Mutating a minibinder against the minor tail protein

The target is the minor tail protein: MEFQDFLDKLYQVFSQTTGAEDRFWVVEDNSAEGVGVWDLVAVDQEDRREYLGRFSNEADADFVASIHGAITDMVRRSMEAIDDAARLELERDNLMGRVFDLELEIQGLKSELDRYEGAE

The starting binder is: SRTEEIRAQQERRAKAAVELAKRRLARSSGSGSLMERVGVSRSRLELLRYQLEDIGDEEGVEFVDELLR

A model of the two together, with the target as the first chain:
């Protein structure tokens, strides 16, 4: 699987999640209901909420919320880096062609110079 | 293009998150730190700050910096 296909599939997985367009996954402390009660909730800009699940470990809940929030940045920046690499590769190839052309010109000038020196 | 669509979505989501935080502060009784009143983890706020800086929302960055203080 090419890396671009992996990124596309990752974005597709993200796009199927609750509130991918307009909600943020946040962790809410509900320890009043018991020890280690951490709720994951999808919240929009008007604080309308959709319950996603419950964790006993805050770090796990926070990791999931954070990754959900970061996936689009990771995908976009990775796609941009791939595009930049492709552009730089083409520029490098063009420069290598120019170097080759200049090397041919140098050899031609060296041959001309040798002719003059040999005629002396 | 795909990256332009993602960028537009990122901008909408980041600005919406700022509005959510402002709404929660407006409704809070004022007990605890600003971060506690908003009810969003430090790591999520740091990600939001990064996203706001990426889109050039300087007012949003300053607002989130107040929450992180």
């Amino acid at each position: 699987m090419e890396f671009q296909d992996f990124l596309d599939k990752l974005y597709q997985v993200f796009s199927q999640t609750t509130g991918a367009e307009d909600r943020f996954w946040v962790v809410e402390d509900n320890s009043a209901e018991g020890v280690g009660v951490w709720d994951l909730v999808a919240v929009d800009q008007e604080d309308r909420r959709e319950y996603l699940g419950r964790f006993s470990n805050e770090a796990d809940a926070d990791f999931v919320a954070s990754i959900h929030g970061a996936i689009t940045d990771m995908v976009r920046r990775s796609m941009e880096a791939i595009d930049d690499a492709a552009r730089l590769e083409l520029e490098r190839d063009n420069l290598m062609g120019r170097v080759f052309d200049l090397e041919l010109e140098i050899q031609g000038l060296k041959s001309e110079l040798d002719r003059y020196e040999g005629a002396e | 293009s795909r990256t332009e669509e993602i960028r537009a979505q990122q901008e909408r989501r980041a600005k919406a998150a700022v509005e959510l935080a402002k709404r929660r502060l407006a409704r809070s009784s004022g007990s605890g730190s600003l971060m506690e009143r908003v009810g969003v983890s430090r790591s999520r706020l740091e990600l939001l700050r990064y996203q706001l800086e990426d889109i050039g929302d300087e007012e949003g960055v300053e607002f989130v910096d107040e929450l992180l203080r």

Every structure here is computed rather than measured, and every verdict on binding is a prediction drawn from a modeled interface.

Problem: In trial 1, how does the binder mutation Arg12Lys change predicted binding?

Solution: It leaves it about level, so the starting design remains the baseline. Arg12, in the binder's first helix, forms a salt bridge with Glu21 in a target loop. Lysine keeps the charge but only grazes Glu21, suggesting that the bridge itself is dispensable.

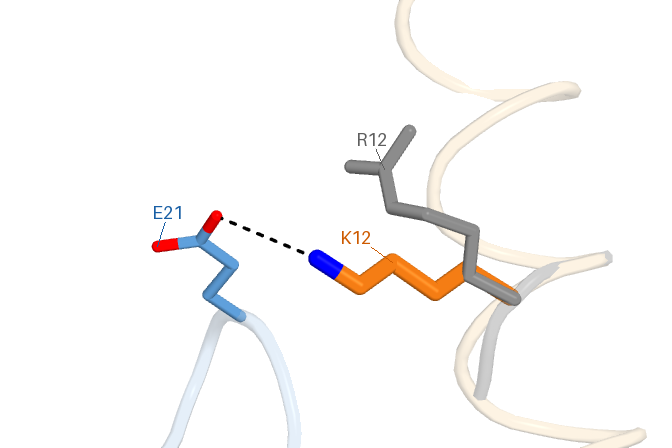
Arg12Lys beside target Glu21, with the old side chain gray, the new one orange and the target blue. Dashes in these pictures mark polar contacts in a single prediction; the discussion ignores those that don't recur across predictions.

Problem: Does Arg12Leu, in trial 2, make a better or a worse binder?

Solution: A worse one, by prediction, and it is dropped. The variant cannot be placed reliably on the target. Since lysine is tolerated, this position near target Glu21 may prefer a long, positively charged side chain to a hydrophobic one.

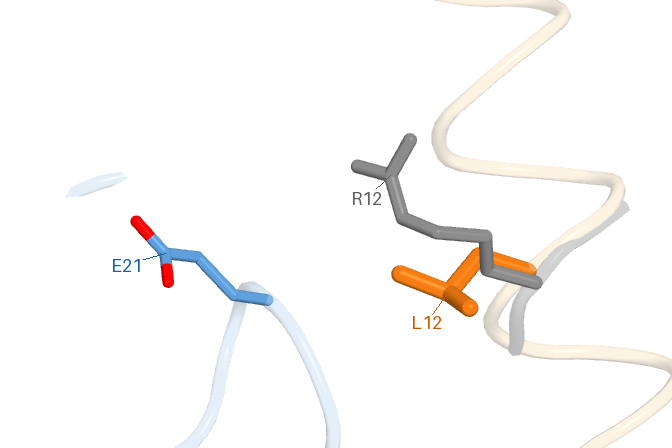
Arg12Leu beside target Glu21.

Problem: Is trial 3, Arg13Gln/Ala16Val/Arg44Gln, a poorer binder than the baseline?

Solution: No, it is predicted to bind better and becomes the baseline. In the first helix, Arg13 hydrogen-bonds to the target backbone at Gly19, Ala20 and Arg23. Gln13 keeps the Ala20 bond, adds one to target Thr72 and rests against target Phe14. Val16 reaches target Asp22 and Arg23, where alanine only brushed target Gln45. In the third helix, Gln44 retains arginine's bond to the target's Trp25 backbone, adds one to the Ala65 backbone and gains contact with Phe24. Shorter, neutral amides may fit these sites better, but the three mutations share the credit.

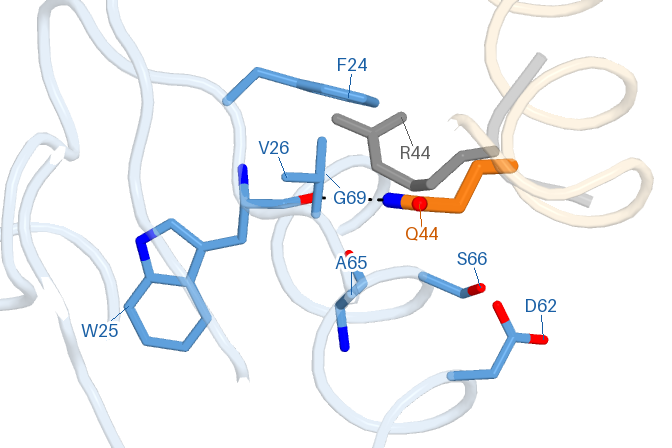
Arg44Gln among target Phe24, Trp25, Ala65 and Ser66.

Problem: What is the call on trial 4, Arg12Tyr/Gly39Arg/Asp54Leu: keep, cut or indifferent?

Solution: Cut; predicted binding worsens greatly. Tyr12 lies against target Glu21 and Asp22, whereas Arg12 has no lasting contact in this baseline. The binder's loop position 39 only skims the target either way. Asp54, in the third helix, forms salt bridges with target Arg76 and Arg77, which leucine cannot make. That loss is a plausible cause, though it is not isolated.

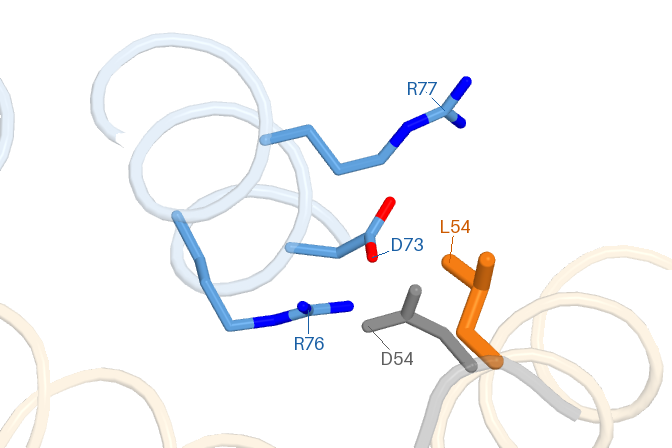
Asp54Leu near target Asp73, Arg76 and Arg77.

Problem: What does trial 5, Leu20Ala/Arg24Val/Gln51Asp, do to predicted binding?

Solution: It erodes it, and the baseline stands. Binder Leu20 covers target Phe24, Val43 and Asp47, while alanine reaches only Val43. Val24 gives up arginine's salt bridge with Asp47. In the third helix, Asp51 loses glutamine's bond to the target's Gly69 backbone and puts a negative charge beside target Asp73. Any of these could contribute.

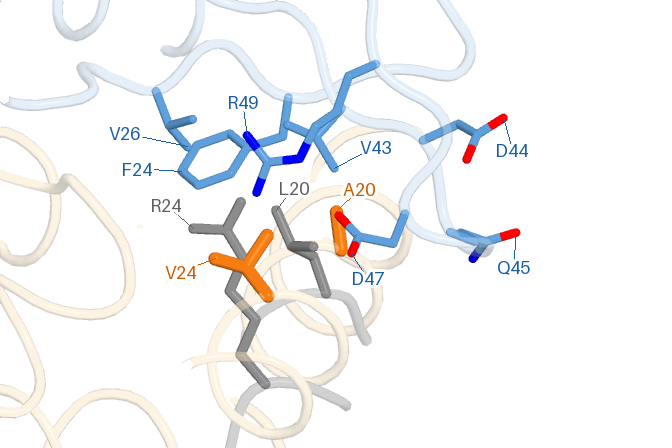
Leu20Ala/Arg24Val with target Phe24, Val43 and Asp47.

Problem: Would you expect a better or a worse binder from trial 6, Arg23Lys/Arg24Lys/Gln44Asp?

Solution: A far worse one is predicted, and it is discarded. With no trustworthy model of the complex, only the old contacts can guide us. Binder Arg23 bonds to the target's Gln45 backbone, Arg24 pairs with target Asp47, and Gln44 bonds to the target backbone twice. Lysine offers fewer hydrogen-bond donors than arginine, and aspartate's side chain offers none, which may weaken these links.

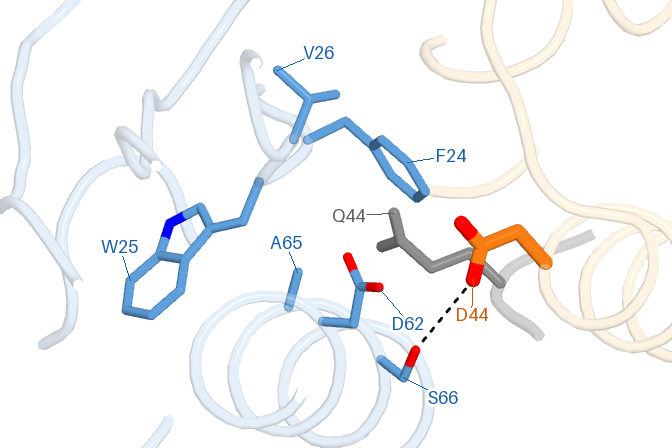
Gln44Asp with target Phe24, Trp25, Ala65 and Ser66.

Problem: Does trial 7, Ile6Pro/Gln13Ile/Arg27Leu, bind more poorly than the baseline?

Solution: Yes, far more poorly in the prediction, so it is dropped. Its placement on the target is uncertain. In the baseline, Ile6 sits against target Tyr11, Arg76 and Met79, Gln13 bonds to target Ala20 and Thr72, and Arg27 pairs with target Asp47. Proline may distort the binder's first helix, and the two hydrophobic replacements cannot reproduce those polar contacts.

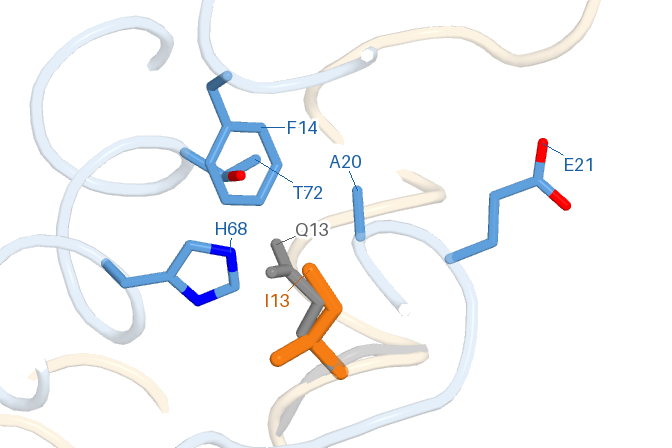
Gln13Ile, with the variant laid onto the baseline's pose, near target Phe14, Ala20 and Thr72.

Problem: Should Glu19Leu, in trial 8, be kept, cut or regarded with indifference?

Solution: Cut; modeled binding worsens. Leu19, in the first helix, settles against target Gln45, which glutamate only grazes. Elsewhere, target Thr72 gains contact with binder Ile6 but loses its packing with Gln10, and binder Gln13 loses its bond to target Ala20. These shifts may matter, but the local contact does not explain the decline.

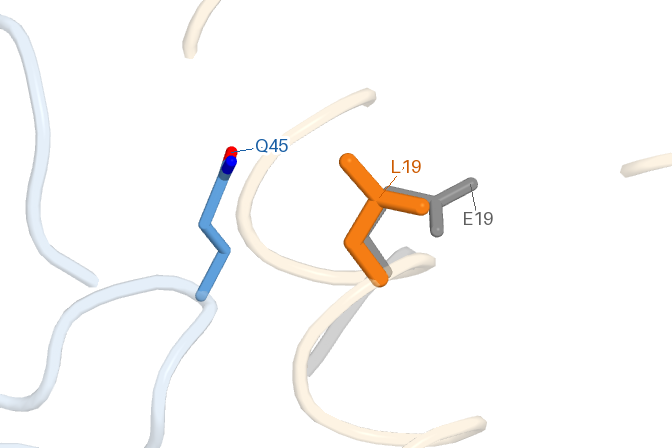
Glu19Leu beside target Gln45.

Problem: How does predicted binding respond to trial 9, Gln9Tyr/Glu19Lys/Arg27Lys?

Solution: It weakens, leaving the baseline in place. Binder Gln9 touches target Thr72 and bonds to the Ala20 backbone. Tyrosine keeps both and extends to target Phe14 and Glu21, while Lys19 meets target Gln45. However, Lys27 loses arginine's salt bridge with target Asp47, and binder Gln13 loses its hold on target Phe14 and Ala20. The bulky ring may be gaining contacts at its neighbor's expense.

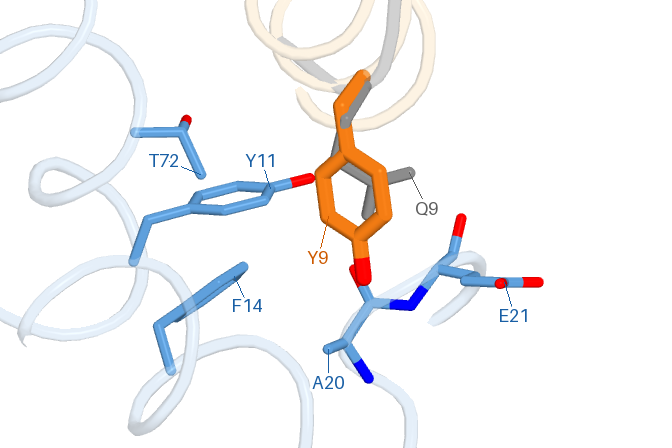
Gln9Tyr among target Phe14, Ala20, Glu21 and Thr72.

Problem: Is the binder better or worse with Asp54Ser, in trial 10?

Solution: Better, according to the prediction, and this becomes the baseline. Asp54 forms salt bridges with Arg76 and Arg77 on a target helix, but also sits near the like-charged target Asp73. Serine hydrogen-bonds to all three. Its hydroxyl can both donate and accept, so it probably suits this mixed-charge patch by staying polar without repulsion.

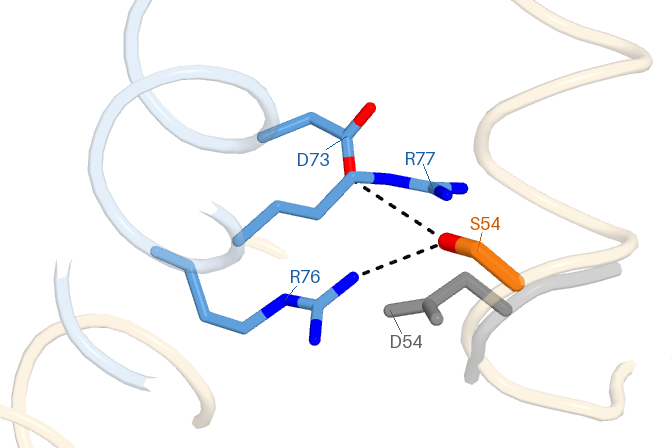
Asp54Ser with target Asp73, Arg76 and Arg77.

Problem: Is the Val40Asn variant of trial 11 a poorer binder than the baseline?

Solution: Yes, a much poorer one by prediction, and it is rejected. Val40, in a binder loop, leans on Phe24 in a target strand. Asparagine only skims Phe24 and target Val26, and binder Gln13 also loses several contacts. A polar amide seems ill suited to this hydrophobic surface.

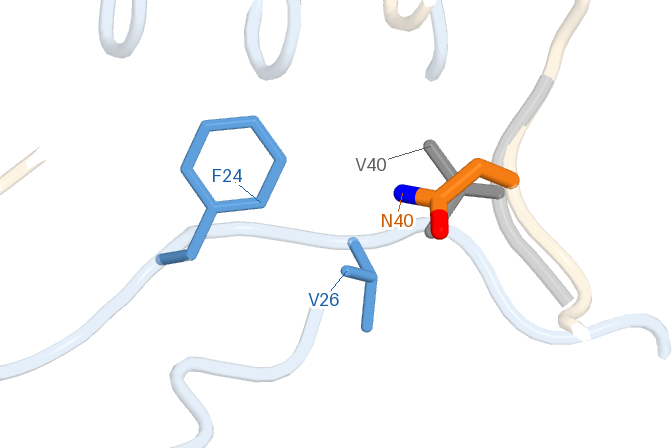
Val40Asn beside target Phe24 and Val26.

Problem: Keep, cut or indifferent for trial 12, Thr3Val/Lys15Arg/Leu67Val?

Solution: Indifferent; predicted binding is flat, and the baseline stays. Valine preserves the contact of binder Thr3 with target Glu80 but loses the hydrogen bond to target Asp83, apparently at little cost. Binder positions 15, in the first helix, and 67, in the fourth, have no consistent target contact before or after.

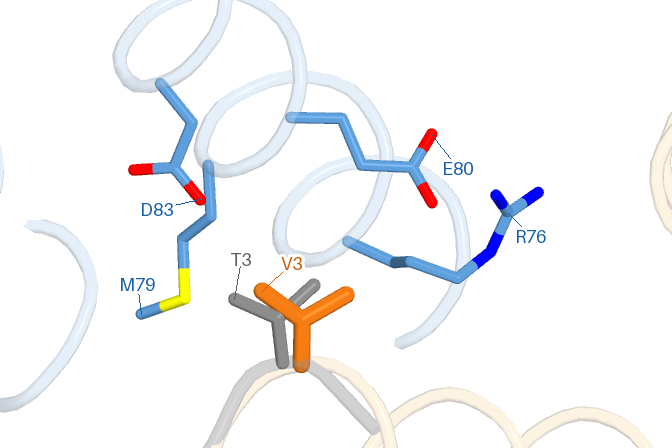
Thr3Val near target Met79, Glu80 and Asp83.

Problem: What effect does trial 13, Thr3Gln/Ala17Tyr/Arg24Asn, have on predicted binding?

Solution: It erodes it severely, and the variant is dropped. No dependable arrangement with the target emerges. Binder Ala17 lies against target Phe24, where tyrosine may not fit. Asn24 lacks the charge for arginine's salt bridge with target Asp47, and Gln3 puts a longer side chain where threonine meets target Glu80 and Asp83. Their effects cannot be separated.

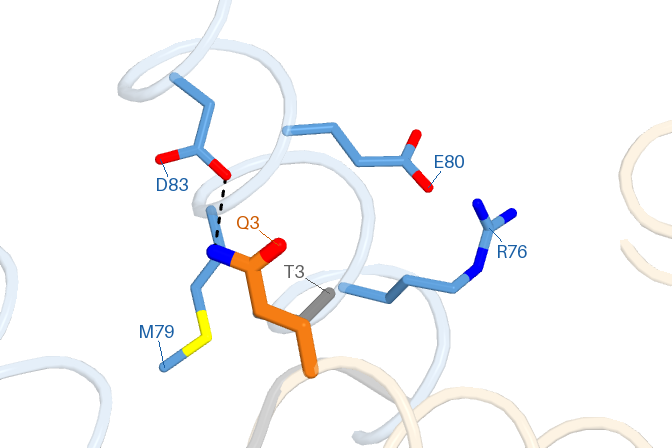
Thr3Gln near target Met79, Glu80 and Asp83.

Problem: Does Gln13Arg, in trial 14, turn the baseline into a better or a worse binder?

Solution: A far worse predicted binder, so glutamine stays. The restored arginine bonds to the target backbone at Gly19, Ala20 and Arg23, but the hydrogen bond to target Thr72 disappears and the binder docks differently. The longer, charged side chain may be incompatible with the baseline's fit. This supports a role for Gln13 without showing how much of trial 3's gain it supplied.

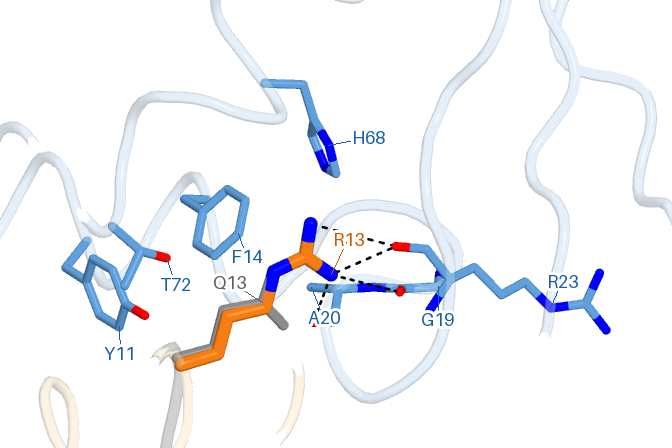
Gln13Arg, with the old binder laid onto the new pose, near target Gly19, Ala20, Arg23 and Thr72.

Problem: Is trial 15, Thr3Val/Lys15Arg/Ser31Gly, poorer than the baseline?

Solution: No, it is predicted to be about equivalent, and the baseline is unchanged. Binder Val3 touches target Met79 and Glu80, again without the bond to Asp83. Binder position 15 and loop position 31 make no lasting target contacts. Valine's similar shape to threonine may explain why it is tolerated.

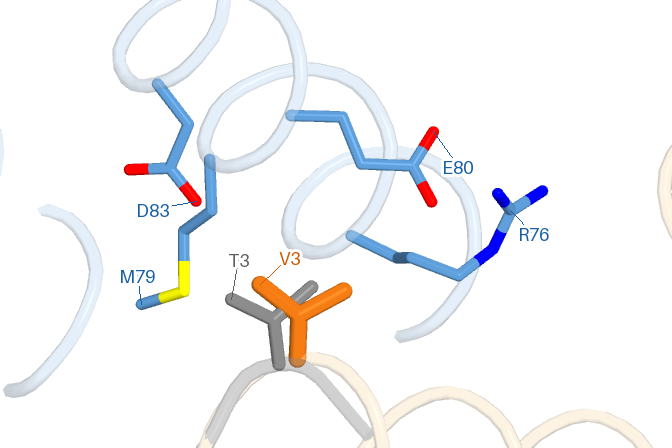
Thr3Val with target Met79, Glu80 and Asp83.

Problem: What is your call on trial 16, Leu20Gln/Arg23Gln/Arg27Lys?

Solution: Cut; computed binding worsens. Binder Gln20 still touches target Phe24 and Val43, but brings a polar group to them and loses leucine's contact with target Asp47. Gln23 stays against target Glu46 without arginine's charge or its bond to that residue's backbone. Lys27 forms a salt bridge with Asp47, which Arg27 only brushes in this baseline, yet that seemingly fails to compensate.

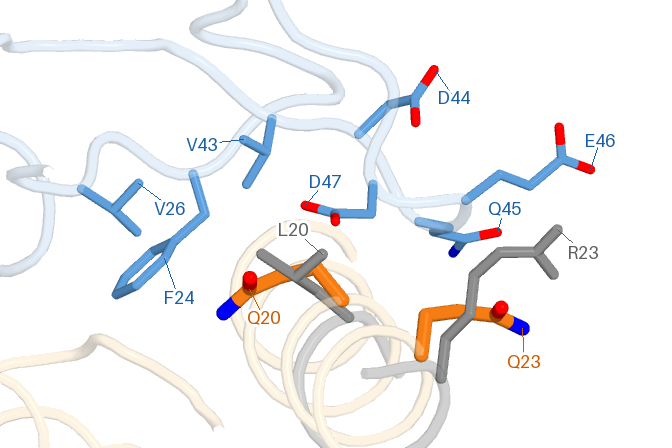
Leu20Gln/Arg23Gln with target Phe24, Val43, Glu46 and Asp47.

Problem: How does trial 17, Ile6Trp/Gln9Thr/Gln51Ser, change predicted binding?

Solution: It boosts it, giving a new baseline. Binder Trp6 keeps isoleucine's contacts with target Tyr11, Arg76 and Met79 and adds Leu7, Asp8 and Val75, spanning two target helices. Thr9 stays against target Thr72 but leaves Glu21. Ser51 remains against target Asp73 without glutamine's bond to the Gly69 backbone. The broad ring on a largely hydrophobic patch is an appealing explanation, although it is never tested alone.

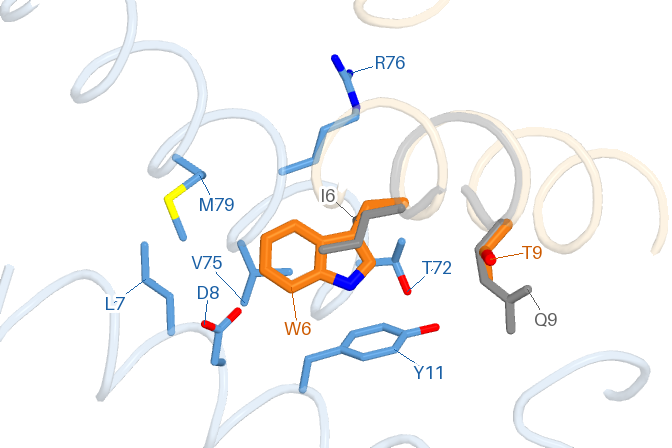
Ile6Trp/Gln9Thr with target Leu7, Tyr11, Thr72, Val75, Arg76 and Met79.

Problem: Will Ser54Ile, in trial 18, give a better or a worse binder?

Solution: A far worse one in the prediction, so serine stays. Isoleucine still touches target Arg77 but cannot make serine's hydrogen bonds to target Asp73 and Arg76. As the leucine in trial 4 also suggests, a hydrophobic side chain seems to leave this charged patch without a partner.

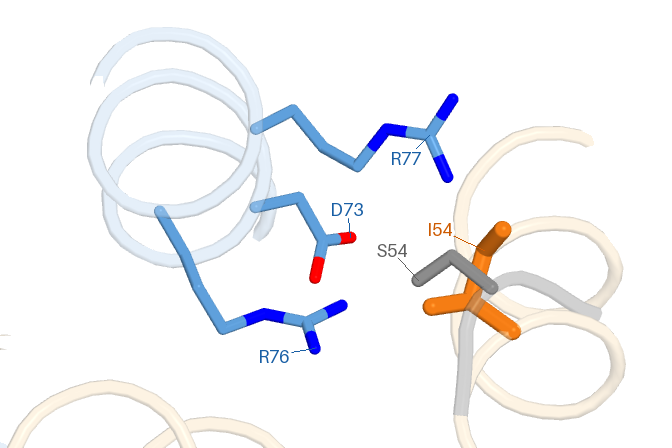
Ser54Ile with target Asp73, Arg76 and Arg77.

The best design overall is that of trial 17, which carries Ile6Trp/Gln9Thr/Arg13Gln/Ala16Val/Arg44Gln/Gln51Ser/Asp54Ser. It has a confidently modeled interface and is predicted to bind far better than the starting design.

Its sequence is: SRTEEWRATQERQAKVAVELAKRRLARSSGSGSLMERVGVSRSQLELLRYSLESIGDEEGVEFVDELLR

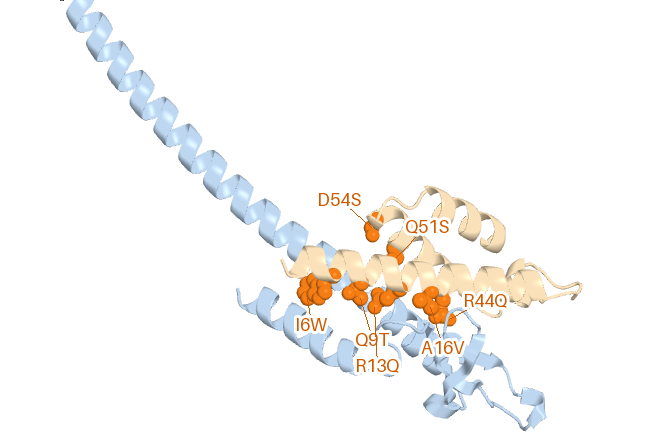
The final complex, with the target pale blue, the binder pale orange and the side chains that differ from the start as orange spheres.

The predictions favor hydrophobic side chains at two sites on this target. Tryptophan at binder position 6 covers the patch around target Leu7, Tyr11, Val75 and Met79. Binder Ala17, Leu20 and Val40 gather around target Phe24, with Val16 against the neighboring target loop. Of these, only Val40 is tested alone.

They favor neutral, polar side chains where the target offers backbone groups or mixed charges. Binder Gln13 links target Ala20 and Thr72, Gln44 bonds to the backbone of target Trp25 and Ala65, and Ser54 bonds to target Asp73 and Arg76, as does the untested Gln10. Binder Arg23 and Arg24 appear worth keeping beside the target's acidic Glu46 and Asp47, though that evidence comes from combined mutations.

The clearest choices to avoid, each predicted to weaken binding by itself, are arginine at binder position 13, asparagine at 40, isoleucine or aspartate in place of serine at 54, and leucine at 12 or 19. Combined trials also caution against proline at 6, bulk at 17, and negative charge at 44 or 51.